# Side chain by side chain: a minibinder for a Methanothermobacter protein

The target was a conserved protein from Methanothermobacter.

Target sequence: MLSDDKAALYVTGDSLSERALENLMDVIDDRVELEVVNVLEKPWLARERGIIAIPTLERLNPGPERRVIGDLSDADALRRFLGI

Starting binder sequence: SIETEFGNVSLETVFESLKTTAKALPAIIGPPKKLADEVVKKLEKIYKERPDISPEELIKEFIKLLEELVKKLKDEEQKKWLKQIINAFKEYLN

Folding the sequences together gives this model.
Amino acid sequence: MLSDDKAALYVTGDSLSERALENLMDVIDDRVELEVVNVLEKPWLARERGIIAIPTLERLNPGPERRVIGDLSDADALRRFLGI
Amino acid sequence: SIETEFGNVSLETVFESLKTTAKALPAIIGPPKKLADEVVKKLEKIYKERPDISPEELIKEFIKLLEELVKKLKDEEQKKWLKQIINAFKEYLN
């Protein structure tokens, strides 16, 4: 796995979050190190990281840090956002 | 600085995201679940009654609901975090 690309997906157990994760996994492979954060289990991370909406995908590397909210259904837009 | 955007701008996706966000507020910020449920119900009413509302206008309505929630909270830490969320949504609209 290449270690240059990092992202975090902030979710609950809701259907929109499940769709976002499925769409994200269809696009990425071992090129992106993905952290999935359930904000109901780890609410302090959502507060510390300033997460404003659910679900949110946060691009941590390459910088600058960017965020996109929603179900991530446009695969081409998602690849452009992640730089893959 | 952190740029934030909606990755899918359909009205339905925005509504679902705002509703999910409101439901998560008790866990993230700590307002009573009853108050968060009131935000959800008011958002649902707007969505039902204004089927032609734009995604941008629905976000504006959500901001108003969160501002009303701030007025009902007594805990200053909860107010601080909720105001940060409100400001982030306002910045997205600009």

All structures and binding effects described here were predicted by computation, not measured.

## The N-terminal loop

The first step, Glu3Pro in the binder, improved predicted affinity over the start. This variant became the reference, the best design so far and the basis for further replacements. Proline kept the backbone hydrogen bond to target Arg67 but traded a salt bridge with target Arg66 for packing. Binder Glu5 also lost its bridge to that arginine, while binder Ile85 met target Ile52. Proline may have stiffened the loop, but the contacts did not clearly explain the gain.

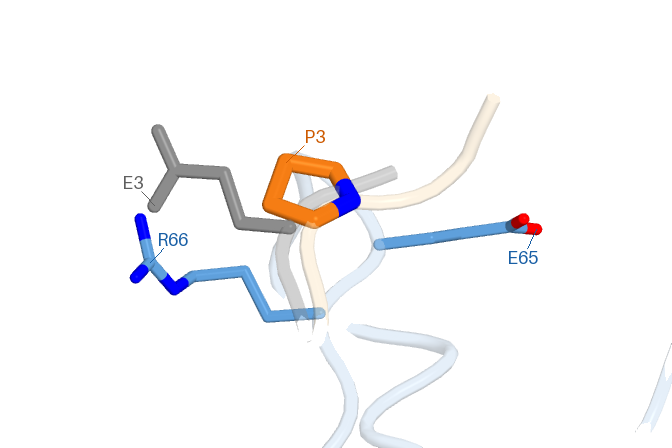
Glu3Pro beside target Glu65 and Arg66, with the old side chain gray, the new one orange and target residues blue. Only one of the repeated predictions is pictured each time, with dashes for its possible hydrogen bonds; the text follows the consensus of the predictions, so the two can differ.

Predicted binding by the Ile2Gln variant trailed the reference by a wide margin, so isoleucine stayed. It had lain against target Glu65, Arg66 and Arg67, whereas glutamine reached only Glu65. Backbone hydrogen bonds from binder Pro3 and Gly7 disappeared too, suggesting that the hydrophobic side chain held this whole stretch in place.

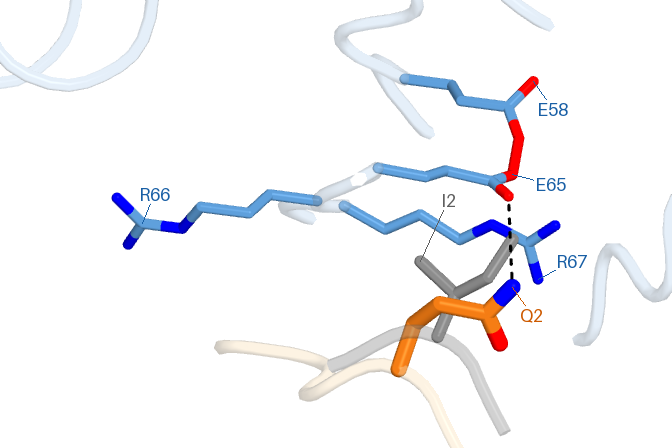
Ile2Gln with target Glu58, Glu65, Arg66 and Arg67.

## The middle of helix 1

The binder with Ser17Val was a stronger predicted hit and became the reference. Serine had hydrogen-bonded to the backbone of target Ile54; valine instead nestled against target Leu16 and Ile69. Covering those nonpolar side chains probably outweighed losing both the bond and binder Thr20's packing against target Asp14.

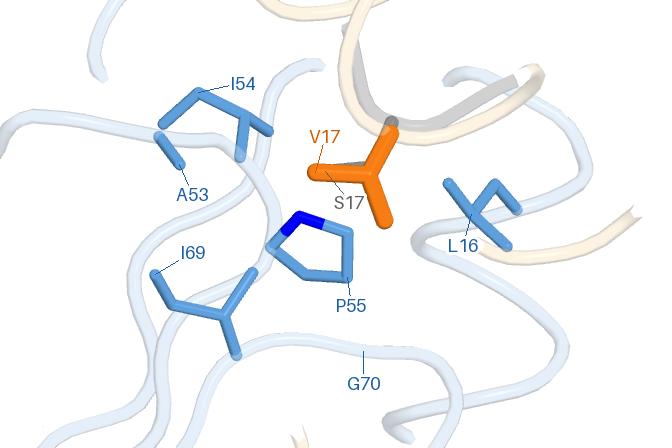
Ser17Val among target Leu16, Ile54 and Ile69.

## Around the strand

Phe6Tyr in the strand, combined with Ile85Ala and Ala88Val in helix 4, brought a decline in predicted affinity and was dropped. Phenylalanine had rested on target Ile69. Tyrosine lay among target Val68, Leu72, Ala77 and Leu78 and hydrogen-bonded to the nearby backbone. Both helix positions still touched target Ile52, but binder Ile2 lost its packing. That loss may have mattered, though no single replacement could be blamed.

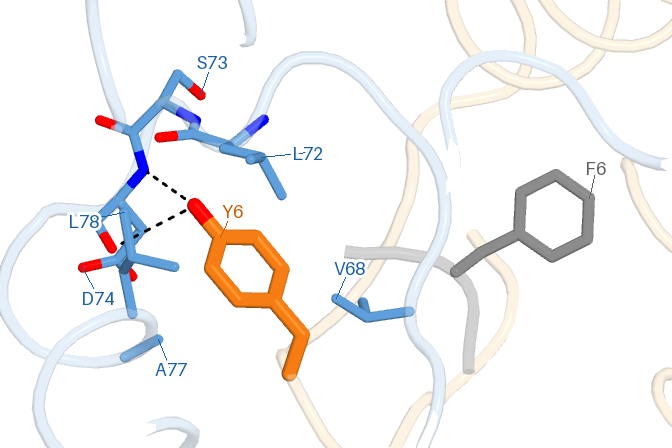
Phe6Tyr near target Val68, Leu72 and Asp74, with the old binder laid onto the new pose.

Modelled binding by the Thr4Glu, Gly7Trp and Ala27Met variant fell short of the reference, which stayed in place. In the strand, Glu4 formed a salt bridge with target Arg67 and touched target Ile52, but gave up threonine's contact with target Ile69. Just beyond it, Trp7 reached a hydrophobic target patch including Val68, Leu72 and Phe81, while Met27 in helix 1 added target Pro43. These richer contacts did not explain the decline.

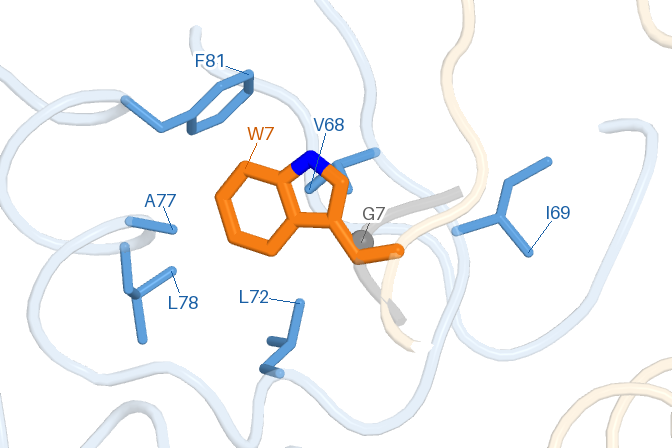
Gly7Trp with target Val68, Leu72, Leu78 and Phe81.

## Along helix 1

With Glu16Leu and Thr20Ile in helix 1 and Ala88Gly in helix 4, the binder was a stronger predicted hit, and all three were carried forward. Binder position 16 lost its salt bridge to target Arg19 but still touched the target's own Leu16. Ile20 exchanged threonine's hydrogen bond to target Asp14 for packing, kept target Ile54 and picked up target Leu16, which binder Val17 released. Gly88 only grazed target Ile52, and binder Phe89 now met it. Better nonpolar coverage was a plausible cause, but the credit belonged to the group.

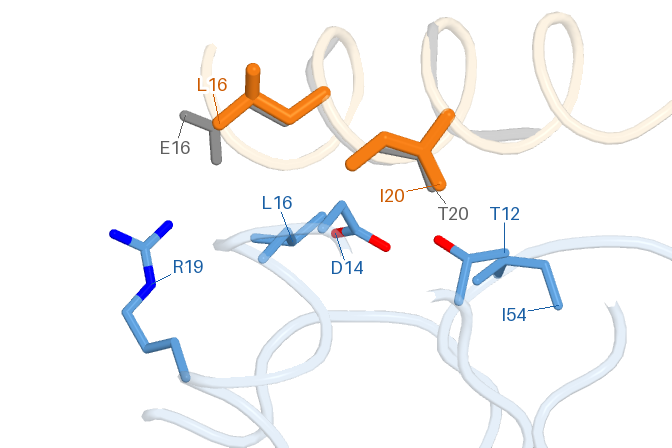
Thr20Ile and Glu16Leu facing target Asp14, Leu16, Arg19 and Ile54.

Thr13Val, Leu69Met and Gln78Glu together left predicted affinity about level with the reference and were not kept. In helix 1, valine settled against target Asp71, which threonine had only brushed, while binder Ala27 lost touch with target Leu40. Binder positions 69 and 78, in helices 3 and 4, had no lasting target contact before or after.

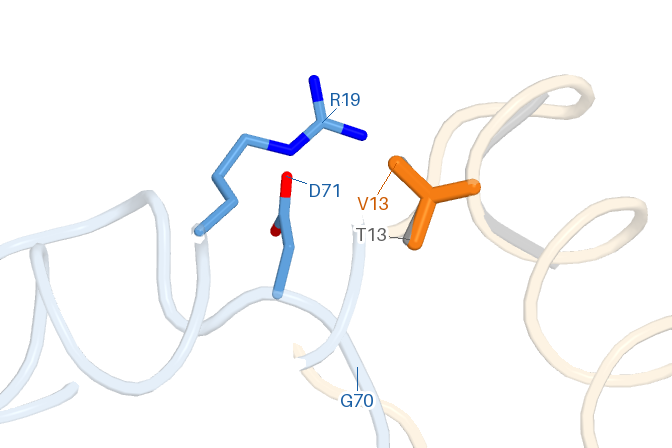
Thr13Val near target Arg19, Gly70 and Asp71.

Computed binding by the Leu16Ala variant resembled that of the reference, which kept its leucine. Either side chain touched target Leu16, so leucine's extra bulk seemed dispensable.

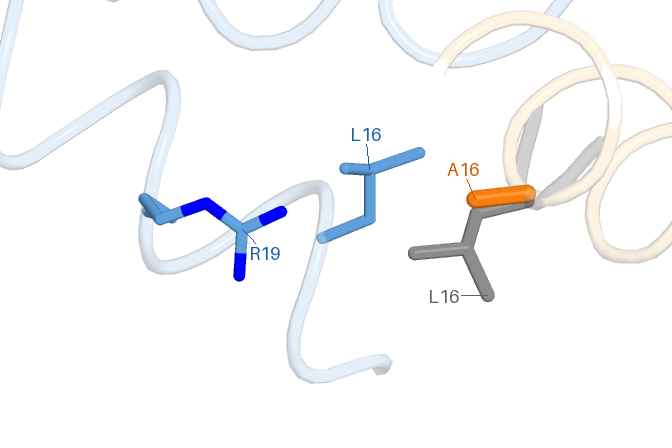
Binder Leu16Ala opposite target Leu16 and Arg19.

## The strand and its adjoining loop

The binder with Glu5Asn, Gly7Ser and Val9Ala was predicted to be a comparable hit and was set aside. Asn5 lost the salt bridge to target Arg66 but preserved backbone pairing with target Arg67 and Ile69. Where glycine had skimmed target Val68, Ser7 hydrogen-bonded to the target backbone at Ile69, Asp71 and Leu72. Ala9 gave up only a glancing contact. These effects may have been small, or may have cancelled.

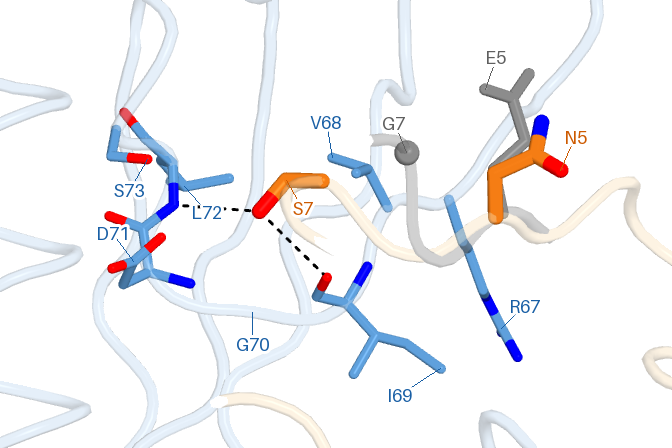
Gly7Ser and Glu5Asn alongside target Arg67 through Ser73.

Glu5Arg alone produced no real shift in predicted affinity, and glutamate stayed. Reversing the charge removed the salt bridge to target Arg66, yet the backbone bonds to target Arg67 and Ile69 survived. This position apparently worked through its main chain, as residues in paired strands often do.

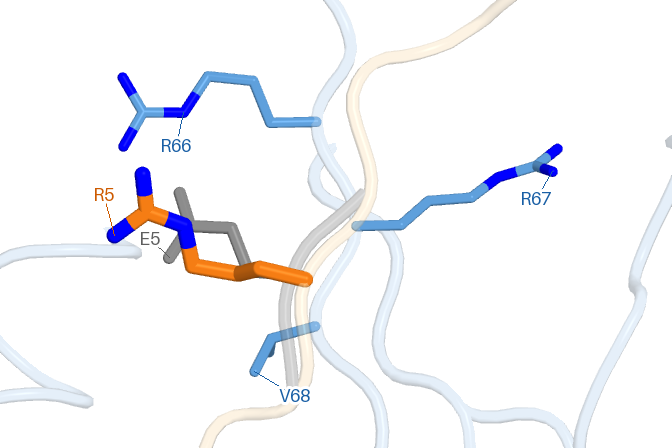
Glu5Arg beside target Arg66, Arg67 and Val68.

## The faces of helices 1 and 4

Predicted binding by the Ala27Arg variant roughly matched the reference, so alanine remained. Both residues leaned on target Leu40, and the long, charged side chain found no additional partner.

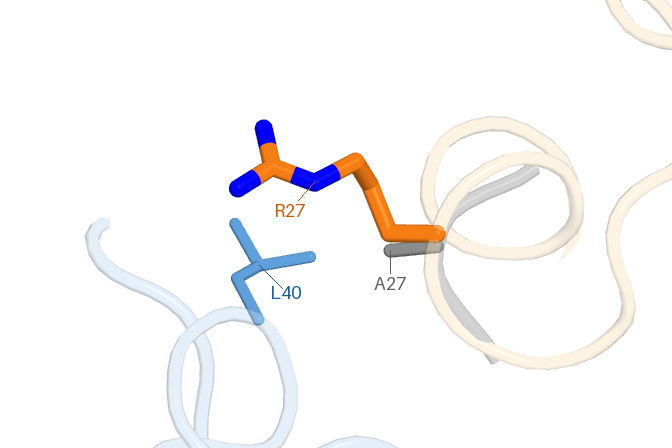
Ala27Arg next to target Leu40.

Phe89Tyr and Tyr92Ile, both in helix 4, gave a stronger predicted hit that became the reference. Tyr89 kept phenylalanine's packing against target Ile52 and added a hydrogen bond to that residue's backbone. Ile92 lightly touched target Ile52 and Ile69, where tyrosine had made no steady contact, and binder Ala27 slipped off target Leu40. The new hydroxyl may have satisfied an exposed backbone group in the target loop, although neither replacement was tried alone.

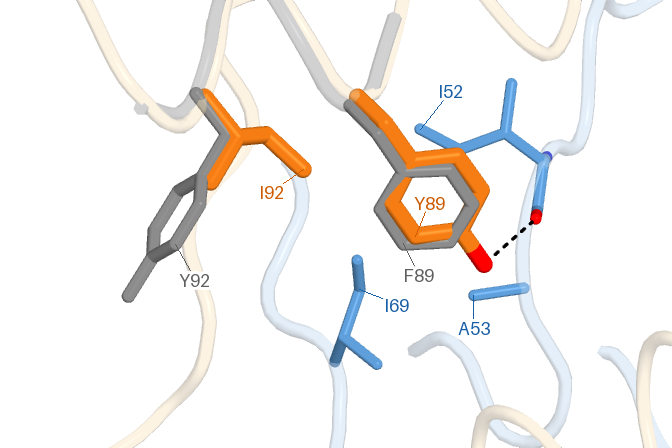
Phe89Tyr and Tyr92Ile around target Ile52, Ala53 and Ile69.

Pairing Phe6Met in the strand with Trp81Tyr in helix 4 left expected affinity about the same, and neither was adopted. Methionine covered target Ile69 as phenylalanine had, suggesting that a ring was optional there. Tyr81 retained tryptophan's contact with target Arg47 and added hydrogen bonds to the target backbone at Ala46 and Ile51, with no evident net benefit.

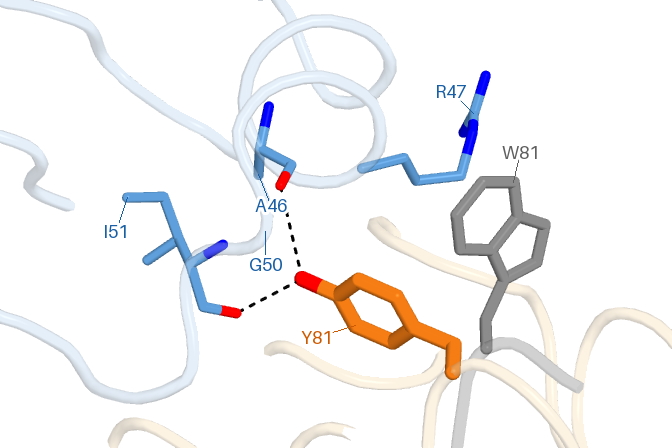
Trp81Tyr with target Ala46, Arg47 and Ile51.

Modelled binding by the Val17Gln, Ile20Lys and Thr21Tyr variant fell far behind the reference, and these helix 1 replacements were discarded. Gln17 left target Ile69 for target Leu16, Pro55 and Gly70, while Lys20 swapped target Leu16 for Thr12. Tyr21 hydrogen-bonded to the target backbone at Ile51 instead of Ile54. Polar groups and added bulk probably suited this largely hydrophobic surface poorly, though their individual costs could not be separated.

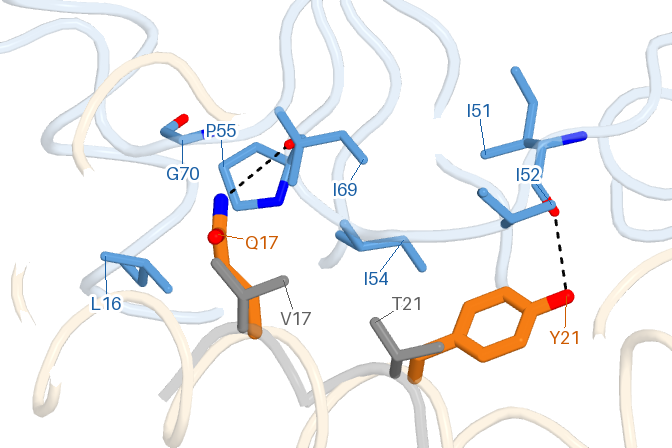
Val17Gln and Thr21Tyr among target Leu16, Ile51, Ile54 and Ile69.

## Opposite target Arg66 and Ile52

The binder with Pro3Glu, which restored the starting residue, was a comparable hit in the predictions, so proline stayed. Glutamate regained its salt bridge with target Arg66, and the backbone bond to target Arg67 persisted. Proline's earlier advantage thus seemed to depend on the surrounding sequence.

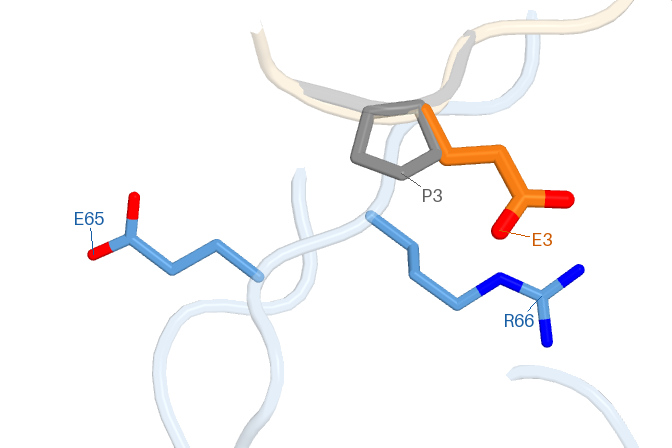
Pro3Glu beside target Glu65 and Arg66.

Tyr89Arg caused a steep decline in predicted affinity and was rejected. Like tyrosine, arginine lay against target Ile52 and hydrogen-bonded to its backbone, and binder Ile92 even gained packing there, so the contacts did not account for the drop. One possibility was the cost of partly burying a flexible, charged side chain where a neutral ring had sat.

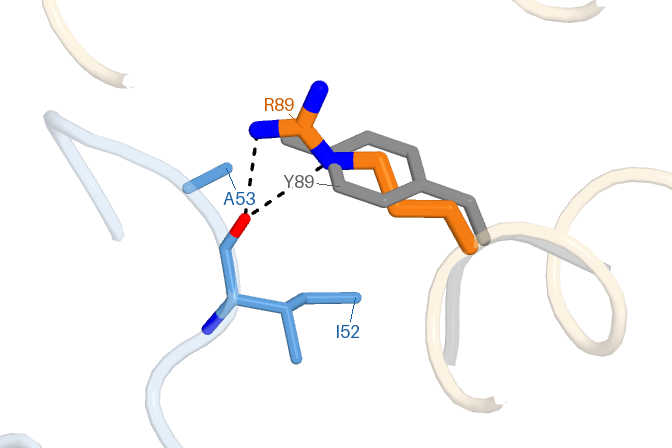
Tyr89Arg with target Ile52 and Ala53.

## The whole interface

The best design carried Glu3Pro, Glu16Leu, Ser17Val, Thr20Ile, Ala88Gly, Phe89Tyr and Tyr92Ile. Its predicted binding far surpassed that of the start, and its interface was modelled with confidence.

Final binder sequence: SIPTEFGNVSLETVFLVLKITAKALPAIIGPPKKLADEVVKKLEKIYKERPDISPEELIKEFIKLLEELVKKLKDEEQKKWLKQIINGYKEILN

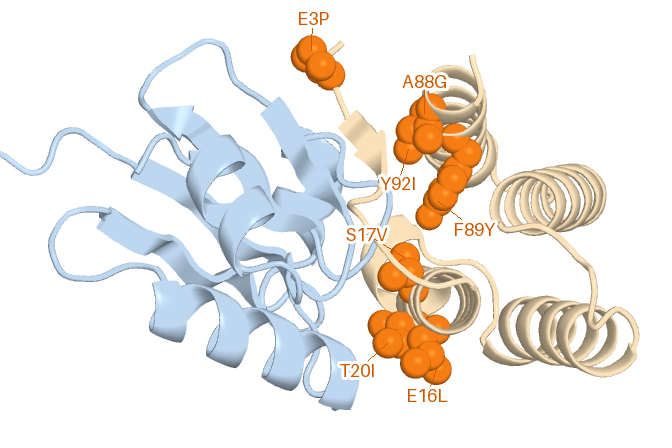
The final complex, with the target pale blue, the binder pale orange and side chains that differ from the start as orange spheres.

The predictions favored a binder that paired its backbone with the target strand at Arg67 and Ile69, supported by a hydrophobic Ile2. In helix 1 they favored branched, nonpolar side chains at positions 17 and 20, covering target Leu16, Ile54 and Ile69, alongside a small Thr21 bonded to the target backbone. In helix 4 they favored a neutral aromatic residue at position 89 against target Ile52, with tyrosine also reaching its backbone.

Binder positions 5, 16 and 27 tolerated quite different side chains, and salt bridges to target Arg66 appeared dispensable. The changes to avoid, by these predictions, were glutamine at position 2, arginine at 89, and the combination of polar or bulky residues at 17, 20 and 21. Variants that extended large rings from position 6 or 7 toward target Leu72 and Leu78 also fared worse, though always in company with other replacements.